# Antibody Fv design against a TNase-like domain-containing protein

The target is a TNase-like domain-containing protein from Bacteria candidate phyla.

Target sequence: MSPFIVSAVSEVDAFRVMYGWKMGSRSGAFIRLANYHGPRKGNPGYEKAVKMLTALVLGKRIHVGKVVKVKGKDLVAEIFVNGRNLNEYLN

Starting Fv, numbered sequentially along each chain: VH: QVQLLESGGKLVKPGGSLRLSCAASGFTFDDYAMIWIRQAPGKGLEWISYINYSGSVTIYADSLMGRFTISRDNAKNSLYLQMNSLRTEDTAVYYCARSPGGGDGLITAEDLNIHWGQGTLVTVSS VL: DIVMTQSPLSLPVTPGEPASISCRSSQSLLYNNNFNLLEWYLQKPGQSPQLLIYLASNRASGVPDRFSGSGSGTDFTLKISRVEAEDAGVYYCMQDRTLTDTFGGGTKVEIK

Here is the predicted structure of the unmutated complex.
Amino acid sequence: MSPFIVSAVSEVDAFRVMYGWKMGSRSGAFIRLANYHGPRKGNPGYEKAVKMLTALVLGKRIHVGKVVKVKGKDLVAEIFVNGRNLNEYLN
Amino acid sequence: QVQLLESGGKLVKPGGSLRLSCAASGFTFDDYAMIWIRQAPGKGLEWISYINYSGSVTIYADSLMGRFTISRDNAKNSLYLQMNSLRTEDTAVYYCARSPGGGDGLITAEDLNIHWGQGTLVTVSS
Amino acid sequence: DIVMTQSPLSLPVTPGEPASISCRSSQSLLYNNNFNLLEWYLQKPGQSPQLLIYLASNRASGVPDRFSGSGSGTDFTLKISRVEAEDAGVYYCMQDRTLTDTFGGGTKVEIK
Repeated sequence: MSPFIVSAVSEVDAFRVMYGWKMGSRSGAFIRLANYHGPRKGNPGYEKAVKMLTALVLGKRIHVGKVVKVKGKDLVAEIFVNGRNLNEYLN
Repeated sequence: QVQLLESGGKLVKPGGSLRLSCAASGFTFDDYAMIWIRQAPGKGLEWISYINYSGSVTIYADSLMGRFTISRDNAKNSLYLQMNSLRTEDTAVYYCARSPGGGDGLITAEDLNIHWGQGTLVTVSS
Repeated sequence: DIVMTQSPLSLPVTPGEPASISCRSSQSLLYNNNFNLLEWYLQKPGQSPQLLIYLASNRASGVPDRFSGSGSGTDFTLKISRVEAEDAGVYYCMQDRTLTDTFGGGTKVEIK
């Protein structure tokens, strides 16, 4: 799949991509990291996770691996940065 | 134009109590975790306490456990630090600070900056 | 708590020359073999501290590229490639590895 350029981070695990994504008749603006198990808003460490994810992805290329599902308007998938699964950086 | 303004610092005798306030404006206060940090005169910075966006999680430096209580009132855009059993070692400028990150907002590189208040001086002396 | 030790305590510098500040931690700051959870702050005289570097090597927004951070695990360095007068102040490292952050004792940079 062609690389996507991340224009923003929403919650630690959702990334807005510059031109959106399309898969068949479905489309959306956000790609969501499958199997994220790190802190979420309200939990200790959330702010650190925001720093780490933003440093890795914001303004950078990401590659989508296996698509797990479409959840609403989000494409839930494996995401790769610099040839590594993003979860290997975070978990 | 994030603004944080601490107040309530004054001279207090050892053993006394004091409540500091921090008034927040220019951002959606209940989207952000908040921190208290202090600096004794001529000394370095010391992290004191953290409170998450809702107030449901609080964390304290080990050396201060049991004497200080962080709280927030999201309806009033205010952060508080209740200080009890004050000691001369607690003499410092106390800063409130906004942690990076936000709730439903989109995060850019500029949102990673910590925003600090101007500080309020607490003096503990007989 | 993780103890953070800075050196030197004071650093007089001639404008235009480089400066180097060391920070050591009592425990590793490395997270998931990928991130060093260390920050650098500058407190200019009469001002609140400002973030310079996060995750050991990333410059905060608006920080000039003459500032760079490096290091891993327990040993970290902040470098200023060409010191300017506005760089005077006290520099602090801070570990963000634990929930109870701790700061180094500071390094006072003075312009000669």

All structures and binding outcomes here are computational predictions, and none has been measured.

## CDR-H3 and the charges around the target helix

The first trial tests heavy P100K, and the predicted effect on binding is strongly unfavorable. Heavy Pro100, in CDR-H3, only grazes target Glu47 and Lys51, and with lysine there the complex has no reliable pose. A positive charge so near target Lys51 may be the problem. The starting design remains the template, the best design so far.

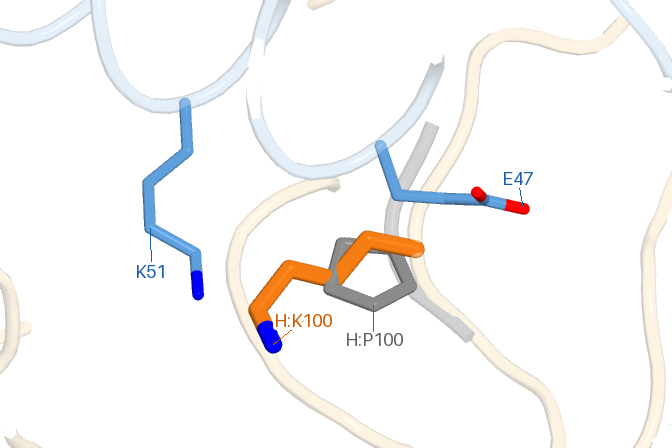
Heavy P100K near target Glu47 and Lys51, with the old side chain gray, the new one orange and target residues blue. Dashes in these pictures mark polar contacts in a single prediction; the discussion ignores those that don't recur across predictions.

The binder with heavy Y32D/P100F is predicted to outbind the template. Heavy position 32, in CDR-H1, makes no consistent contact before or after, while Phe100 packs against target Glu47 and Val50. Elsewhere, light Phe35 gains target Leu90, light Asn34 trades a hydrogen bond to target Arg84 for one to the Tyr89 backbone, and some other packing is lost. The ring plausibly fills space that proline left empty, though neither change is tested alone. Both enter the template.

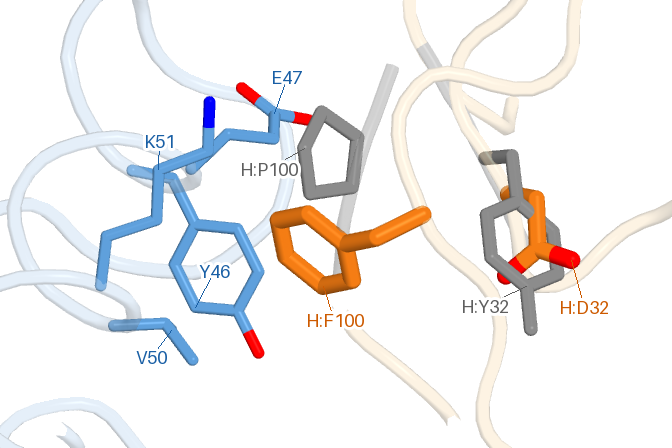
Heavy Y32D/P100F with target Tyr46, Glu47, Val50 and Lys51.

Applied to this new template, light E39F is predicted to be highly detrimental. Light Glu39, in CDR-L1, forms a salt bridge with target Lys51, and the variant cannot be placed with confidence. Phenylalanine is bulkier and probably leaves the lysine's charge without a needed partner.

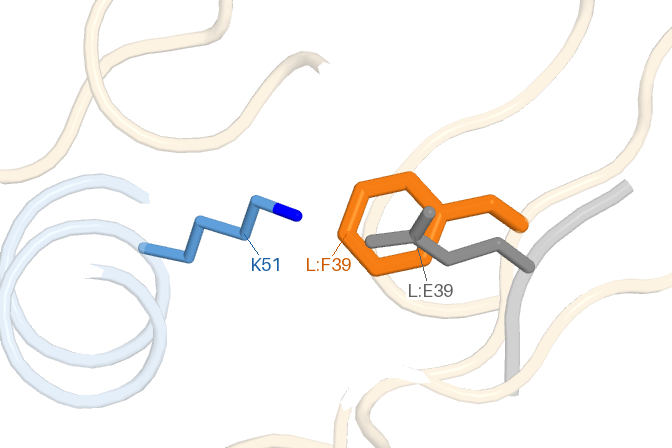
Light E39F laid onto the template's pose beside target Lys51.

With heavy E110L and light D96E, the binder is expected to bind less readily. Heavy position 110, in CDR-H3, has no lasting contact either way. Light Glu96, in CDR-L3, keeps the aspartate's packing and backbone hydrogen bond with target Lys48 and adds a salt bridge to Lys51. These contacts do not explain the decline.

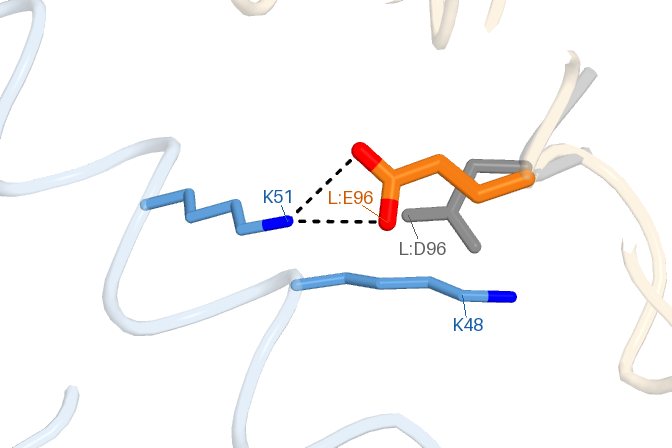
Light D96E with target Lys48 and Lys51.

## Hydrophobic patches on the target's strands and helices

Heavy L106Q yields a much looser binder in the prediction. Heavy Leu106, in CDR-H3, lies against target Ala8, Ser10 and Phe30, whereas glutamine keeps only Ala8. The pose shifts, and light Asn34 loses its bond to the target Tyr89 backbone. A polar amide seems a poor match for this largely nonpolar patch.

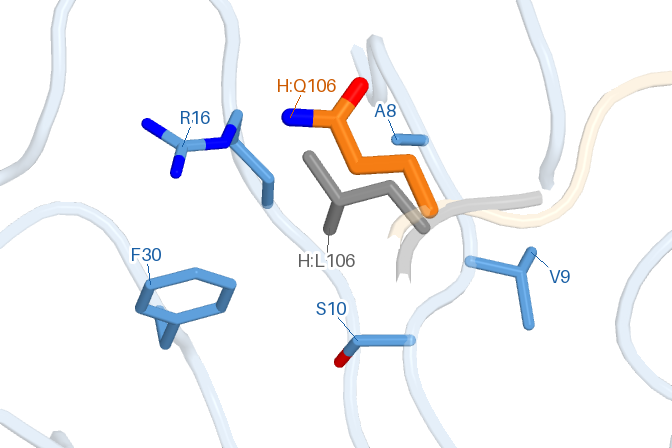
Heavy L106Q with target Ala8, Val9, Ser10, Arg16 and Phe30.

For light F35Y, predicted affinity is sharply down. Light Phe35, in CDR-L1, nestles among target Met52, Leu56, Tyr89 and Leu90, and tyrosine gives no dependable pose. The only addition is a hydroxyl, which suggests that this hydrophobic pocket has no room or hydrogen-bond partner for it.

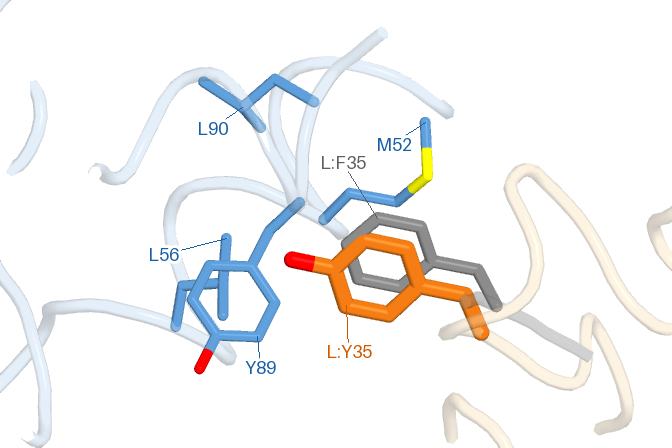
Light F35Y among target Met52, Leu56, Tyr89 and Leu90.

The computed call on light L55N is strongly unfavorable. Light Leu55, in CDR-L2, rests on target Lys51 and Met52, and the asparagine variant finds no convincing binding mode. Methionine and the carbon stem of lysine offer a greasy surface that a short polar side chain probably covers poorly.

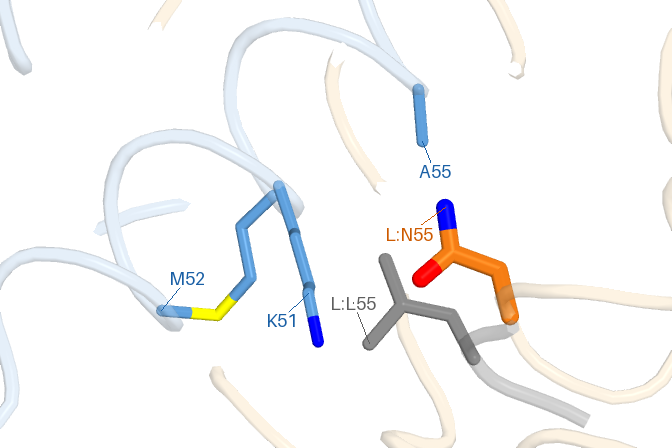
Light L55N laid onto the template's pose near target Lys51, Met52 and Ala55.

The binder with heavy L106S and light F35V is predicted to fall far short of the template. Its pose is unresolved. Both changes shrink side chains that fill hydrophobic sites, heavy Leu106 by target Phe30 and light Phe35 by target Met52 and Tyr89, so either could be responsible.

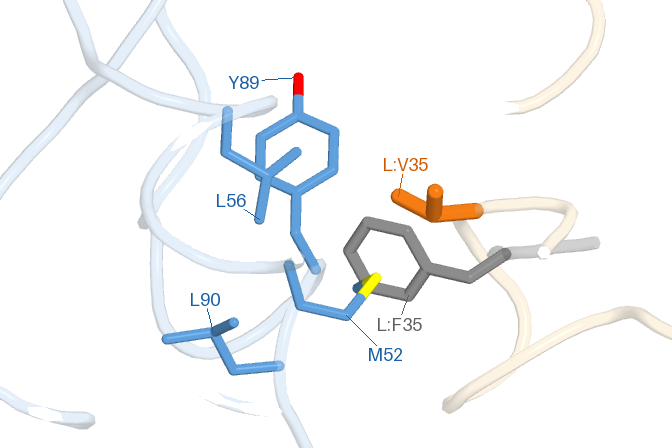
Light F35V with target Met52, Leu56, Tyr89 and Leu90.

## Around target Glu47 and Tyr89

Heavy S99R is predicted to be detrimental to binding. Heavy Ser99, in CDR-H3, just brushes target Glu47. Arginine might seem a natural partner for that acid, but it ends up close to target Lys51, and heavy Tyr50 loses its packing on Glu47. Repulsion between like charges is a likely cause.

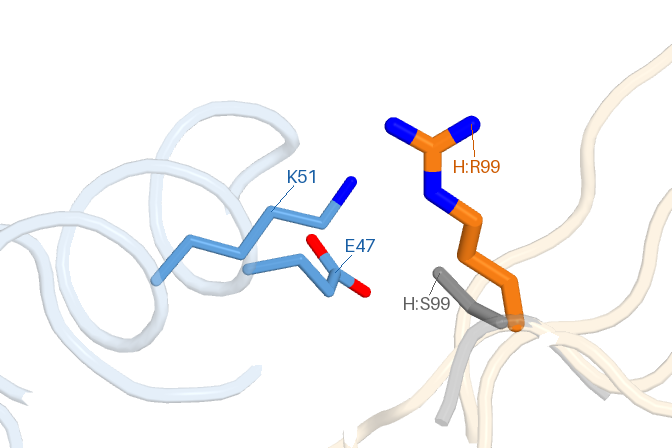
Heavy S99R near target Glu47 and Lys51.

Given heavy F100W and light F35P, the binder is expected to bind far less readily. No trustworthy pose emerges. Tryptophan may crowd the site of heavy Phe100 at target Glu47 and Val50, while proline removes the ring from the target Met52 pocket and constrains CDR-L1. Their effects cannot be separated.

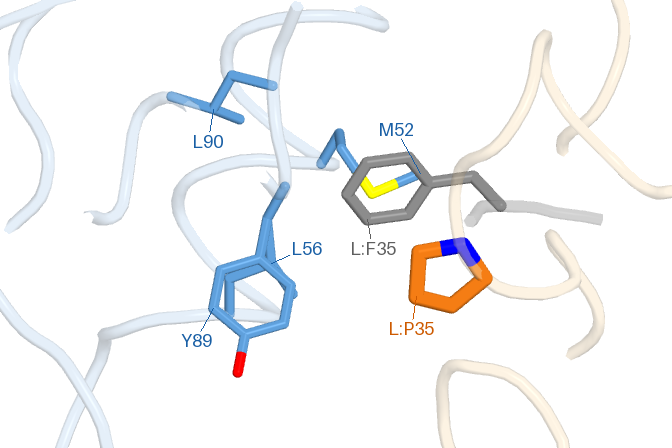
Light F35P with target Met52, Leu56, Tyr89 and Leu90.

Heavy G105N with light N34L yields a looser modelled binder. Heavy position 105, in CDR-H3, only skims target Val9 and Ser10 in both forms. In CDR-L1, light Leu34 still packs on target Tyr89 but cannot make the asparagine's hydrogen bonds to the Glu88 and Tyr89 backbone. That loss may outweigh the gains nearby, where light Asn32 bonds to the target Tyr89 backbone and light Leu37 reaches target Met52. Replacing the flexible glycine could also contribute.

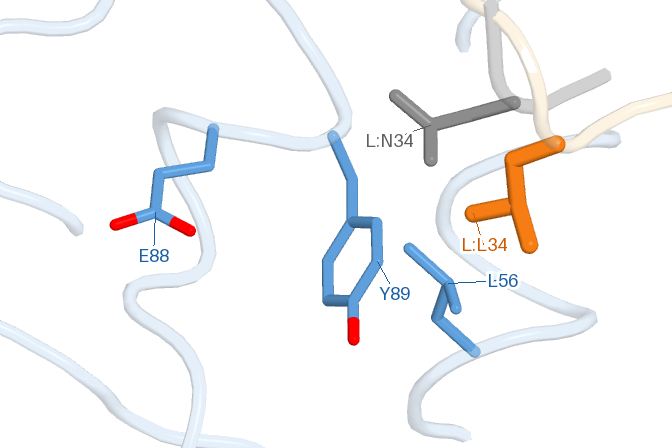
Light N34L with target Leu56, Glu88 and Tyr89.

Predicted affinity is down for heavy A33K. Heavy Ala33, in CDR-H1, is barely within reach of target Glu47, and lysine packs against that residue without forming a salt bridge. Heavy Asp31 loses its backbone hydrogen bond to target Lys41, while heavy Tyr50 and Leu106 stop packing on target Glu47 and Ser10, respectively. The longer side chain appears to disturb its neighbors.

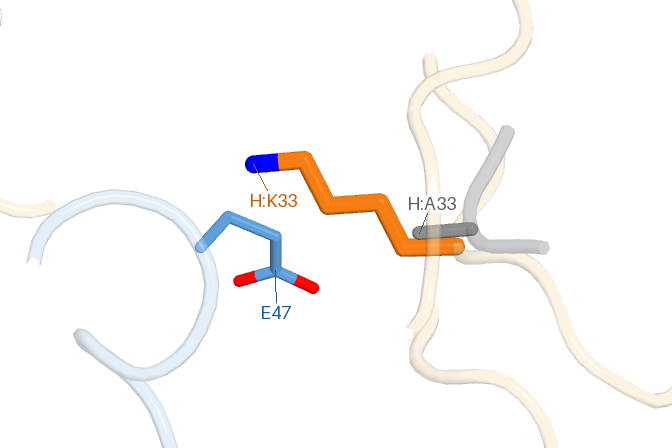
Heavy A33K beside target Glu47.

Heavy A33N/L112T receives a strongly unfavorable computed call. The variant has no credible pose. Asparagine adds bulk near target Glu47, and threonine shortens the CDR-H3 side chain that packs on target Thr54. Crowding at heavy position 33 would fit the lysine result too, but neither change is isolated.

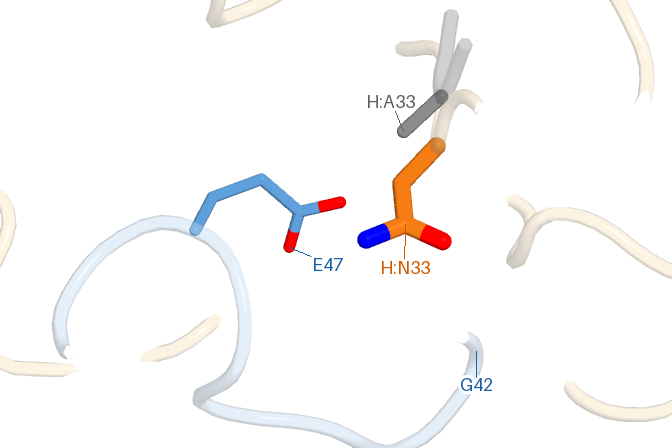
Heavy A33N laid onto the template's pose near target Gly42 and Glu47.

## The rim, from target Pro44 to Leu90

The binder with heavy V57I and light L55W is predicted to underperform the template by a wide margin. Heavy Val57, in CDR-H2, contacts target Pro44, and light Leu55 covers target Lys51 and Met52. With both enlarged, the placement is uncertain. Tryptophan is the more drastic change and may not fit, though isoleucine cannot be cleared.

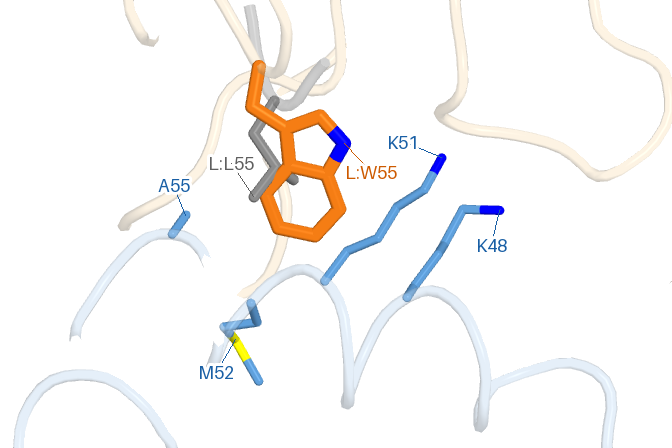
Light L55W with target Lys48, Lys51, Met52 and Ala55.

Light L55A is predicted to be very harmful to binding. Alanine gives up the leucine's packing on target Lys51 and Met52 and only grazes target Ala55. Light Leu37 and Tyr54 pick up target Met52 and Ala55, respectively, but light Phe35 loses target Leu90. Taken with asparagine and tryptophan, this suggests that the site needs a nonpolar side chain of about leucine's size.

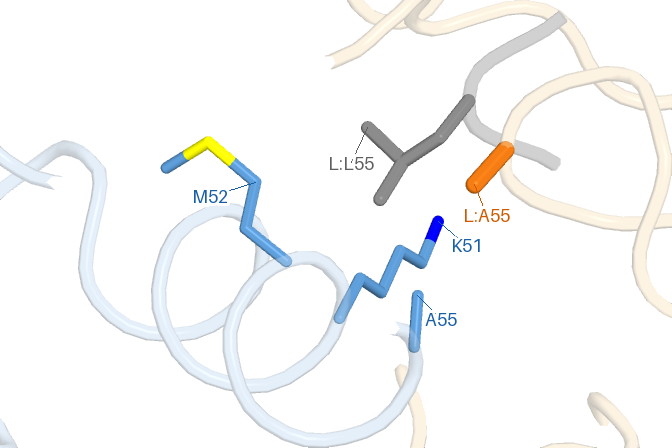
Light L55A with target Lys51, Met52 and Ala55.

With light N32V/R97N, the binder is expected to engage the target far less readily. Light Asn32, in CDR-L1, hydrogen-bonds to the target Leu90 backbone, which a valine side chain cannot do. Light Arg97, in CDR-L3, hardly meets target Lys48. The lost bond is a plausible cause, but the pair gives no reliable pose in which to check.

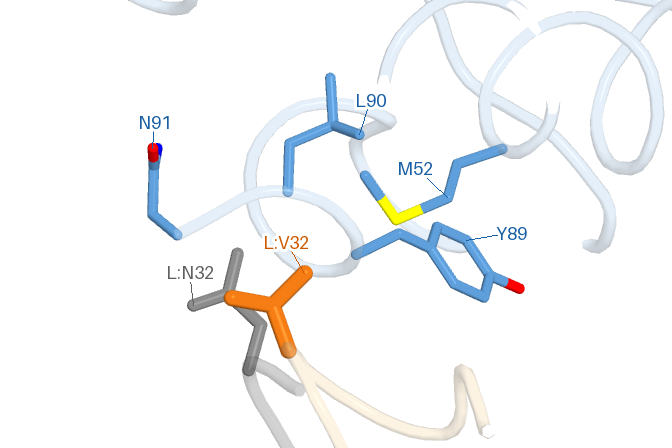
Light N32V with target Met52, Tyr89, Leu90 and Asn91.

Light L99D yields a tighter predicted binder. Light Leu99, in CDR-L3, packs on target Pro44. Aspartate keeps that contact and adds a salt bridge to target Lys48, which likely accounts for the gain. Heavy Ile59 and light Tyr54 also gain packing on target Pro44 and Ala55, respectively, while light Asn34 loses its bond to the target Glu88 backbone. The change joins the template.

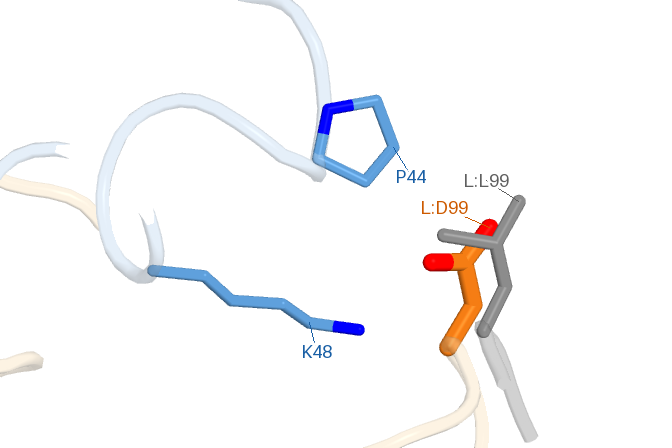
Light L99D with target Pro44 and Lys48.

## What the target wants from a binder

The best design carries heavy Y32D/P100F and light L99D. It is predicted to bind much better than the starting Fv, with moderate confidence in the modelled interface.

Best design: VH: QVQLLESGGKLVKPGGSLRLSCAASGFTFDDDAMIWIRQAPGKGLEWISYINYSGSVTIYADSLMGRFTISRDNAKNSLYLQMNSLRTEDTAVYYCARSFGGGDGLITAEDLNIHWGQGTLVTVSS VL: DIVMTQSPLSLPVTPGEPASISCRSSQSLLYNNNFNLLEWYLQKPGQSPQLLIYLASNRASGVPDRFSGSGSGTDFTLKISRVEAEDAGVYYCMQDRTDTDTFGGGTKVEIK

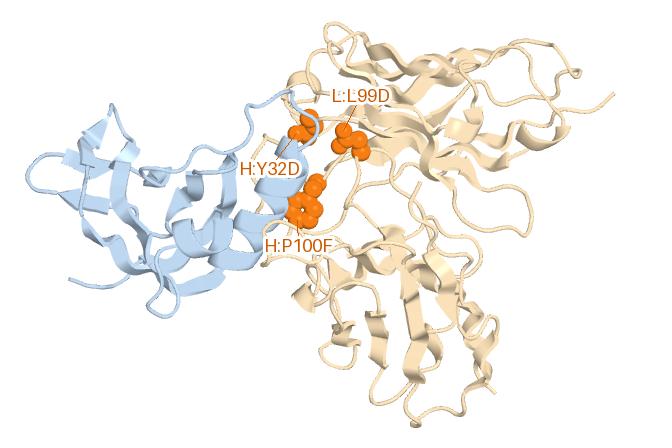
The whole complex, with the target pale blue, the binder pale orange and side chains that differ from the start as orange spheres.

The predictions favor acids facing the target's lysines: light Glu39 and Asp96 at Lys51, light Asp99 at Lys48, and heavy Asp31 at Lys41. They also favor well-fitted hydrophobic side chains: light Phe35 in the pocket of target Met52, Leu56, Tyr89 and Leu90, light Leu55 over target Lys51 and Met52, and heavy Leu106 on target Ala8, Ser10 and Phe30. Heavy Phe100 appears useful, although it arrived with a second change and its modelled partners shift to target Lys51 and Thr54 in the best design.

Hydrogen bonds complete the modelled interface. Light Asn32 and Asn34 reach the target backbone at Leu90 and Tyr89, and changes that remove either amide fare worse, though only pairs were tried. Heavy Tyr50 bonds to target Glu47, and heavy Ile107 pairs backbone to backbone with target Val9, but neither was varied.

The predictions argue against positive charge at heavy 99 or 100, added bulk at heavy 33, loss of the acid at light 39, and polar or differently sized replacements at light 35, light 55 and heavy 106. Nearness to target Glu47 is not enough to make a basic residue pay off, and a new contact can cost more than it brings if it unsettles those around it.